Antibody mutations against a cyanobacterial synthase

The target is isopropylmalate/homocitrate/citramalate synthase from Cyanophyceae.

Target sequence: MKDHATFIAPCSTYRGVVRPENLVFNANLQEFAQRVGFICNLETNGKLSPEEAFHELQSLWASLEGSYENLGVGQEPFGSNPQ

Starting heavy chain (HC) and light chain (LC) variable domains, each numbered sequentially: VH: QVQLVQSGAEVKKPGASVKVSCKASGYTSTNYLINWMRQAPGQGLEWMGWIFDTIGYTTYADKFQGRVTFTLDTSISTAYMELSRLRSDDTAVYYCARLDLFEFTIGYMKWGQGTLVTVSS VL: DVVMTQSPLSLPVTLGQPASISCRSSQSLLLKNGNSRLHWYLQKPGQSPQLLIYLGSNLAWGVPDRFSGSGSGTDFTLKISRVEAEDVGVYYCMQIKRLIITFGQGTKLEIK

Here is the predicted structure of the unmutated complex.
């Protein structure tokens, strides 16, 4: 499989607090969930070994975590509604 | 692979407006930001802001706030940048660049070819 | 605002010799995992910018290993071990903090 992310379904509408960091994090969280599903399907169908699937998940998590940190999600003292 | 193709060069008089288009070709199934940059002759790159591809949420650099508007036509995969009340120091090459939201921390962008806008009497 | 400051702004180099470009940020670019969110772009004559190095030290795909990046936090260096003719262009450091992009002034590398 050359590119595990060649098809990602359109995101569901975000209905939370509308701020740039929240909108982008939500889009990334929805993409993360879809990519996890794709990895699961490939491993289930024998296209990835368990070790390959695990390493793909580690990479995927690192990307989400990096975006969370760089966006500064939840660091607004007065403008965020914590959930 | 996504390619970004921008509209052709423009010559404008001071006080006019210009609208540059940026069309994505190839199928895009992910969320991304379209960033706009400009580069005056012999000068460095300057960020103007971005538009979020799916809902049209925008952020503008302070310098351009009030003069620049970004819009989308998602039906033709095209983003637009309109700069109003043009001055001679707005002469520059204008670039659009696609930033993938999931991997934005690594700083990779796919750039359009640039659009020269010349503002002269 | 994160301000990126490059030096030198003009860099004439003899073919085959090393080159070094500095970039300093006004704020730390360090992430918790130890990477710094500092990237290097090259704009060759007549072309759009292209990514060379990401997260301080990682070569982008297809970039020759004569290029390297180092530094952390606020001070960063791009090095070319042996300059080739195809390396001519303007080098930019660039950062994206909270989706706000800032570029350095650019360093014009020329063969003398």
């Amino acid at each position: 499989m050359k590119d595990h992310a060649t098809f990602i379904a359109p995101c569901s509408t975000y209905r939370g607090v509308v701020r740039p960091e929240n909108l982008v994090f939500n889009a990334n969280l929805q993409e993360f969930a879809q990519r996890v599903g794709f990895i699961c399907n490939l491993e289930t169908n024998g296209k990835l070994s368990p070790e390959e699937a695990f390493h793909e998940l580690q990479s995927l998590w690192a990307s989400l975590e990096g975006s969370y940190e760089n966006l500064g999600v939840g660091q607004e003292p007065f403008g965020s509604n914590p959930q | 692979q996504v390619q970004l193709v921008q509209s052709g060069a423009e010559v404008k008089k001071p006080g006019a407006s210009v609208k540059v288009s940026c069309k994505a070709s190839g199928y895009t199934s992910t969320n991304y930001l379209i960033n706009w940059m400009r580069q005056a002759p012999g000068q460095g790159l300057e960020w103007m802001g971005w538009i979020f591809d799916t809902i049209g949420y925008t952020t503008y650099a302070d310098k351009f706030q009030g003069r620049v508007t970004f819009t989308l036509d998602t039906s033709i995969s095209t983003a637009y940048m309109e700069l109003s009340r043009l001055r001679s120091d707005d002469t520059a090459v204008y670039y659009c660049a696609r930033l993938d939201l999931f991997e934005f921390t690594i700083g990779y962008m796919k750039w359009g070819q640039g659009t020269l806008v010349t503002v002269s009497s | 605002d994160v301000v990126m400051t490059q030096s030198p702004l003009s860099l004439p180099v003899t073919l085959g010799q090393p080159a070094s470009i500095s970039c300093r940020s006004s704020q730390s670019l360090l992430l918790k995992n130890g990477n710094s969110r500092l990237h290097w772009y090259l704009q060759k004559p007549g072309q759009s910018p292209q990514l060379l190095i990401y997260l301080g030290s990682n070569l982008a795909w297809g970039v020759p290993d004569r290029f390297s990046g180092s530094g952390s936090g606020t001070d960063f260096t791009l090095k070319i071990s042996r300059v080739e003719a195809e390396d001519v262009g303007v080098y930019y450091c660039m950062q994206i903090k909270r989706l706000i992009i800032t570029f350095g002034q650019g360093t014009k590398l020329e063969i003398k």

All structures and binding changes here are computed predictions, with no measurement to confirm them.

1. Q: How does the starting design respond to N to F at HC position 31, Y to V at HC 57, T to H at HC 105 and R to I at LC 98? A: The variant ranks lower and is dropped. HC F31 and H105 add packing, but V57 keeps only target L23, giving up V18 and P20. LC I98 reaches target P77 and F78 but loses the arginine's hydrogen bonds to N70 and L71. Those bonds may matter, though the simultaneous mutations and a shifted pose obscure the cause.

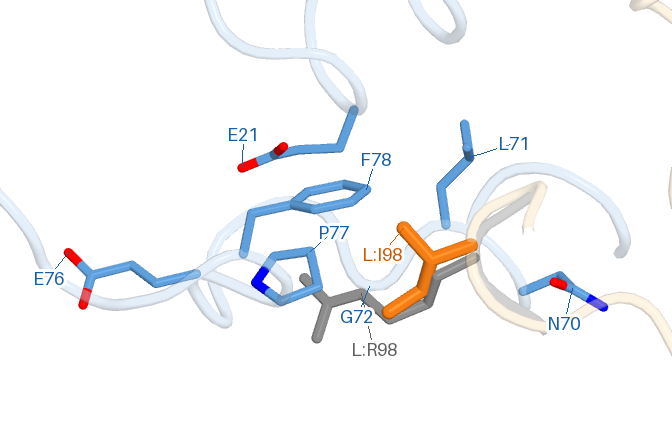
R (gray) to I (orange) at LC position 98, with target residues including N70, L71, P77 and F78 in blue. Only one of the repeated predictions is pictured each time, with dashes for its possible hydrogen bonds; the text follows the consensus of the predictions, so the two can differ.

2. Q: What does Y to D at HC position 57, in CDR-H2, do? A: It is predicted to be harmless, and the starting design remains the running best. The tyrosine lies against target V18, P20 and L23, whereas aspartate only grazes L23. Covering this hydrophobic patch from position 57 appears to contribute little.

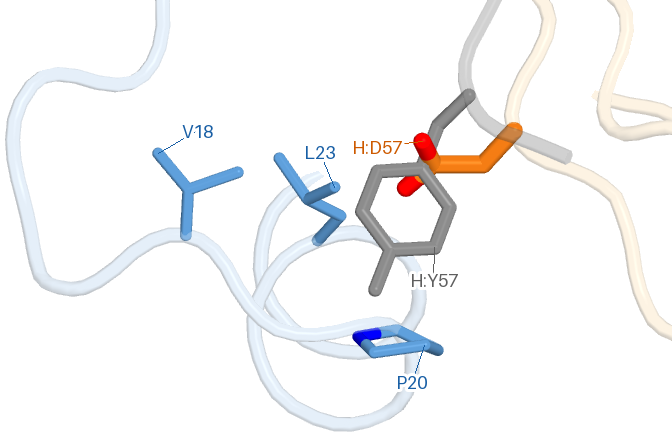
Y to D at HC position 57, with target V18, P20 and L23.

3. Q: What about Y to P at HC position 57? A: Predicted binding is about the same, so tyrosine stays. The pose moves, and the compact proline ring meets target P20 and L23 but not V18. An aromatic ring again seems optional here.

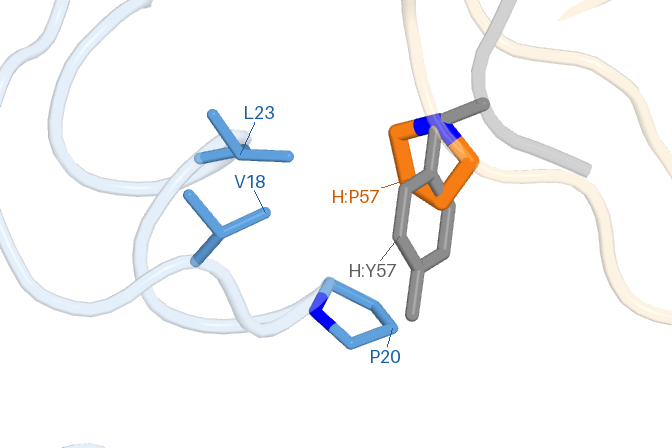
Y to P at HC position 57, with target V18, P20 and L23.

4. Q: How does L to V at LC position 99, in CDR-L3, fare? A: It ranks about level with the running best and is not kept. Leucine rests on target V24 and L71, which the shorter valine hardly reaches. Looser hydrophobic packing is apparently tolerated at this spot.

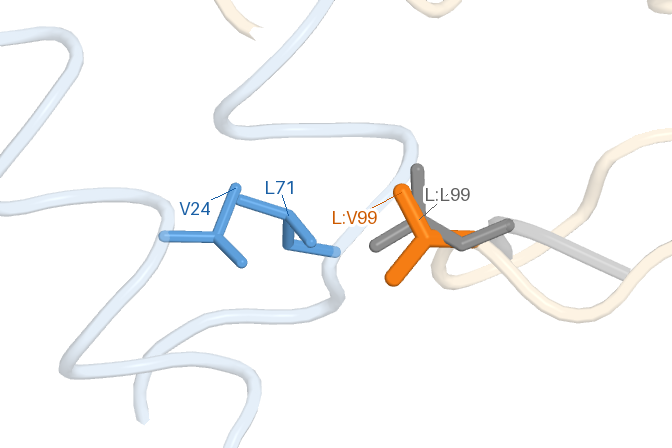
L to V at LC position 99, with target V24 and L71.

5. Q: What follows from Y to V at HC position 57, E to S at HC 103, K to R at LC 32 and I to S at LC 96? A: Predicted binding is far weaker, and the variant is discarded. Beforehand, the backbones of LC K32 and I96 hydrogen-bond to target E69 and N70, respectively, while HC E103 skims target R35 and S63. The variant cannot be placed reliably on the target, so contacts cannot explain the drop.

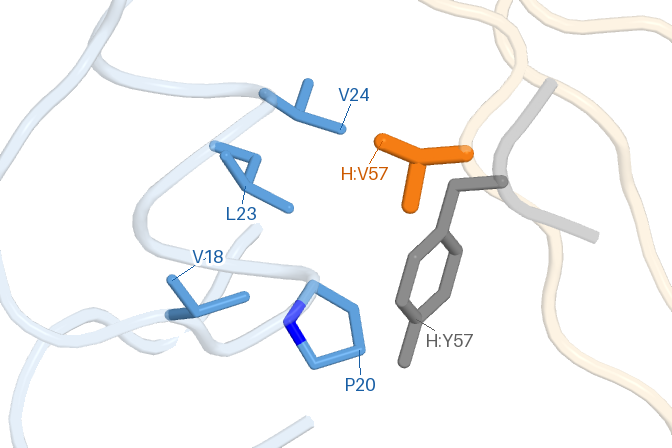
Y to V at HC position 57, with target V18, P20, L23 and V24.

6. Q: What is the effect of F to H at HC position 102, T to Q at HC 105, K to N at LC 32 and I to G at LC 96? A: The set is predicted to be harmless but is not adopted. HC F102 nestles among target N28, E31, F32, R35, L60 and S63, while histidine retains only E31. Both LC positions lose their hydrogen bonds. HC Q105 meets target G66 and bonds to the S67 backbone, which may offset these losses.

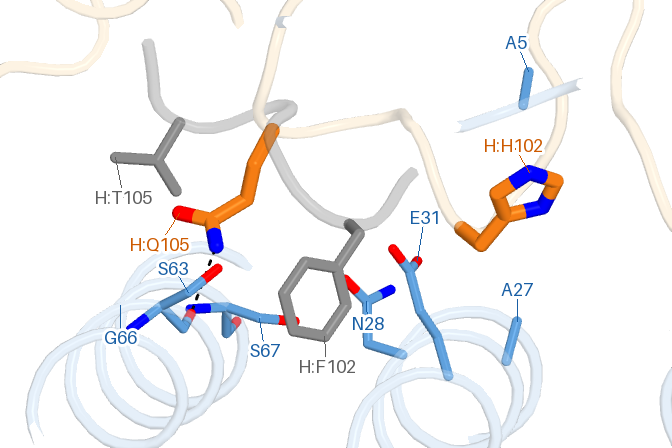
F to H at HC position 102 and T to Q at HC 105, with target N28, E31, S63, G66 and S67.

7. Q: Where does F to E at HC position 104, in CDR-H3, rank? A: It roughly ties with the running best, which stays. The ring's packing against target S67, N70 and L71 gives way to contact with G66 and a hydrogen bond from the binder's backbone to N70. Other contacts come and go, suggesting that a polar residue makes an even trade here.

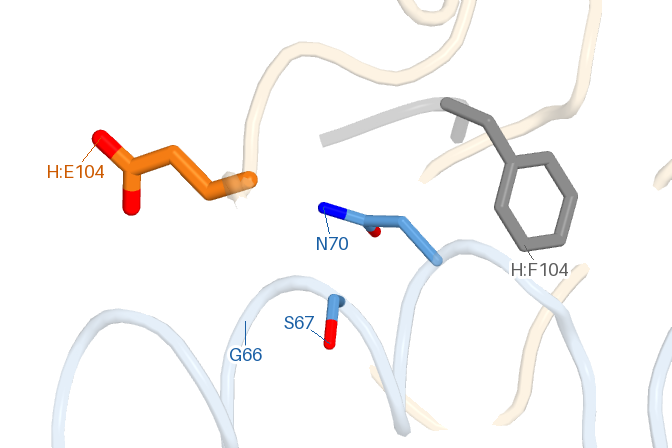
F to E at HC position 104, with the old binder overlaid on the new pose beside target G66, S67 and N70.

8. Q: What does L to V at HC position 101, in CDR-H3, do? A: It gives a better predicted binder, which becomes the running best. Like leucine, valine touches target V24 and bonds through its backbone to N28. The pose adjusts, bringing HC F52 against target V24 and letting LC R98 bond to the target G72 backbone. The smaller side chain may help neighboring loops settle.

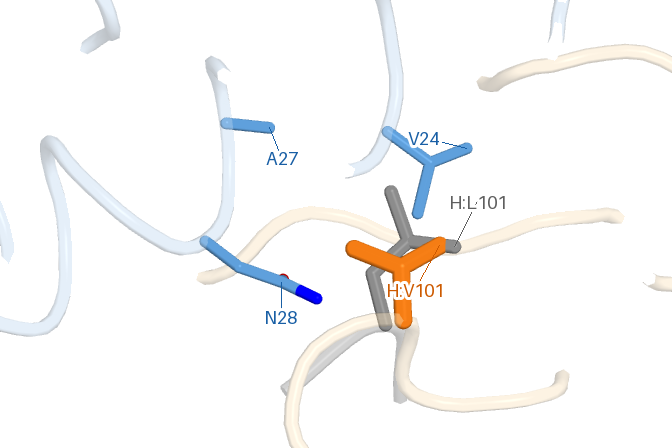
L to V at HC position 101, with target V24, A27 and N28.

9. Q: How does D to M at HC position 100, in CDR-H3, fare? A: Predicted binding is essentially unchanged, and aspartate stays. Methionine removes a negative charge near target E31 but finds no lasting contact of its own. The repulsion therefore seems to cost little.

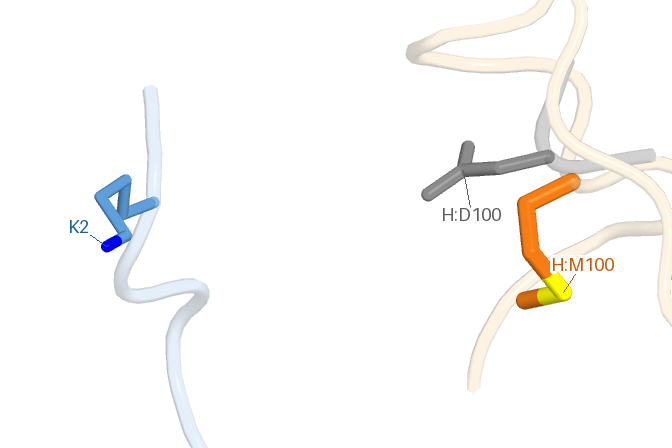
D to M at HC position 100, with target K2.

10. Q: What happens with F to L at HC position 102, in CDR-H3? A: The mutation is predicted to be harmful and is dropped. In a shifted pose, leucine keeps target N28 and E31 but loses F32, L60 and S63. The broad phenyl ring probably fills this largely hydrophobic space between helices more fully.

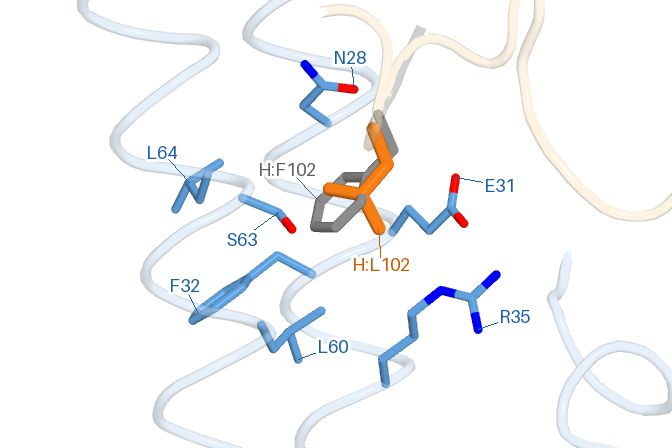
F to L at HC position 102, with target N28, E31, F32, L60 and S63.

11. Q: What comes of Y to L at HC position 27, D to S at HC 100, E to I at HC 103 and R to K at LC 98? A: This is a poorer predicted binder, so the running best stands. HC I103 gains packing but gives up the glutamate's hydrogen bond to target S63. LC K98 bonds to target Q75 but lacks the arginine's bonds to the L71, G72 and E76 backbones. The pose also changes, and HC F102 loses its backbone bond to target N28. Lost hydrogen bonds may outweigh the gains, but no single mutation can be blamed.

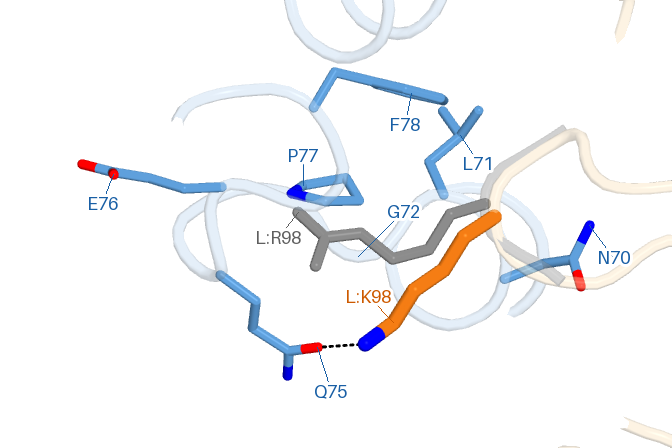
R to K at LC position 98, with target N70, L71, G72, Q75, E76 and P77.

12. Q: How do S to D at HC position 29, D to N at HC 53, F to K at HC 104 and K to L at LC 97 perform together? A: The variant ranks higher, and all four mutations join the running best. In CDR-H1, HC D29 exchanges the serine's contact with target I8 for a backbone bond to R35. As the pose shifts, HC T30 bonds to target E31, and HC N31 to target A27 and N28. HC K104 leaves the phenylalanine's site to touch target G66 and bond through its backbone to N70. HC N53 and LC L97 make no persistent contact. The new polar network may explain the gain, but credit belongs to the set.

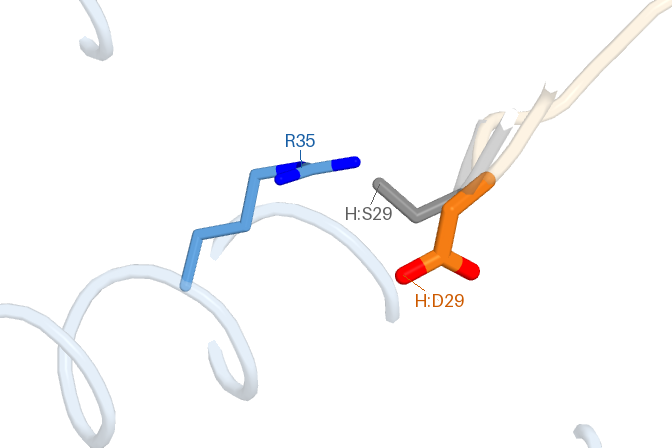
S to D at HC position 29, with the old binder overlaid on the new pose beside target R35.

13. Q: What does G to L at HC position 56, in CDR-H2, do? A: It is predicted to be harmless and is not carried forward. Neither residue steadily engages the target, so the added bulk presumably has nothing to grip.

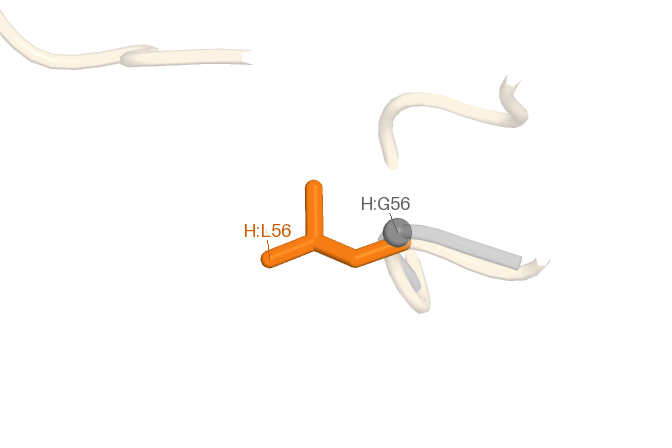
G to L at HC position 56, with no target residue near enough to draw.

14. Q: What about K to L at HC position 104? A: Predicted binding is weaker, so lysine stays. Leucine lies against target N70 and L71, losing the G66 contact and the backbone bond to N70. The binder repositions, and HC D29, T30 and N31 lose bonds to target R35, E31 and A27, respectively. Lysine may thus support the pose that lets CDR-H1 engage.

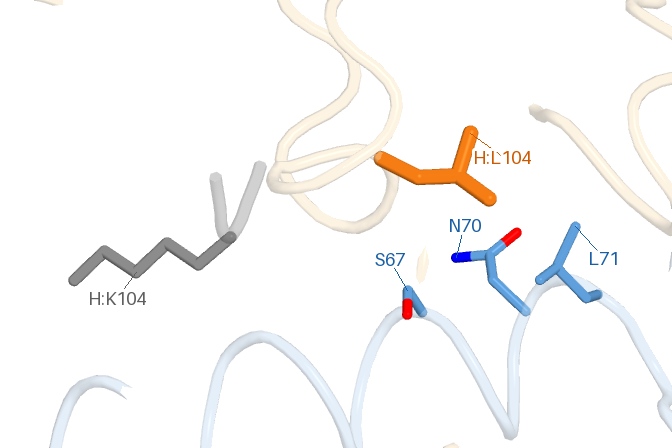
K to L at HC position 104, with the old binder overlaid on the new pose beside target S67, N70 and L71.

15. Q: How does K to R at LC position 32, in CDR-L1, fare alone? A: It ranks about the same, leaving the running best unchanged. Arginine preserves the packing and backbone bond with target Q75 and adds a bond to the V73 backbone. That addition, possibly exposed to water, brings no evident benefit.

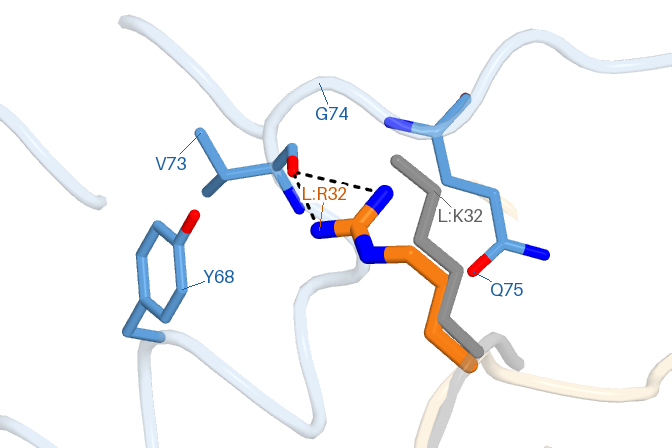
K to R at LC position 32, with target Y68, V73, G74 and Q75.

The overall best is variant 12, carrying HC D29, N53, V101 and K104 with LC L97. It is a far better predicted binder than the start, though its modelled interface is only moderately certain.

Final sequences: VH: QVQLVQSGAEVKKPGASVKVSCKASGYTDTNYLINWMRQAPGQGLEWMGWIFNTIGYTTYADKFQGRVTFTLDTSISTAYMELSRLRSDDTAVYYCARLDVFEKTIGYMKWGQGTLVTVSS VL: DVVMTQSPLSLPVTLGQPASISCRSSQSLLLKNGNSRLHWYLQKPGQSPQLLIYLGSNLAWGVPDRFSGSGSGTDFTLKISRVEAEDVGVYYCMQILRLIITFGQGTKLEIK

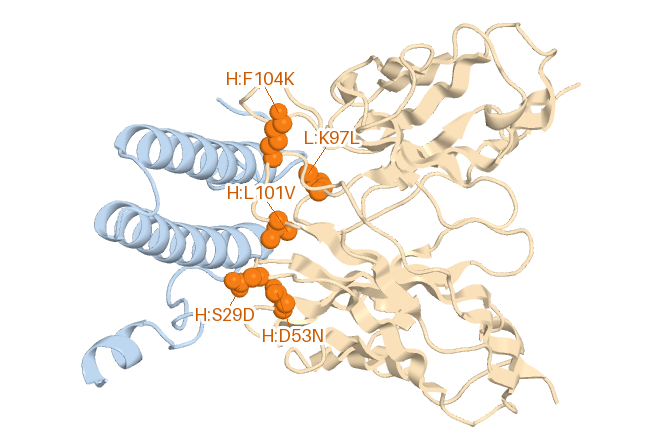
The final complex, with the target pale blue, the binder pale orange and side chains that differ from the start as orange spheres.

Against this target, the predictions favor an interface centered on CDR-H3. At HC 101, beside target V24, they prefer compact valine to leucine. At HC 102, they prefer phenylalanine reaching target F32 and L60, although histidine is tolerated in one combination. At HC 104, near target G66 and N70, lysine beats leucine, apparently by helping HC 29 to 31 hydrogen-bond along the target helix from A27 to R35. The light chain adds bonds to target N70 and Q75.

The predictions argue against leucine at HC 102 or 104. Replacing LC R98 or HC E103 also calls for caution, though that evidence comes only from combined mutations. HC 56, 57 and 100 and LC 32 and 99 tolerate the single mutations tried, without predicted gain.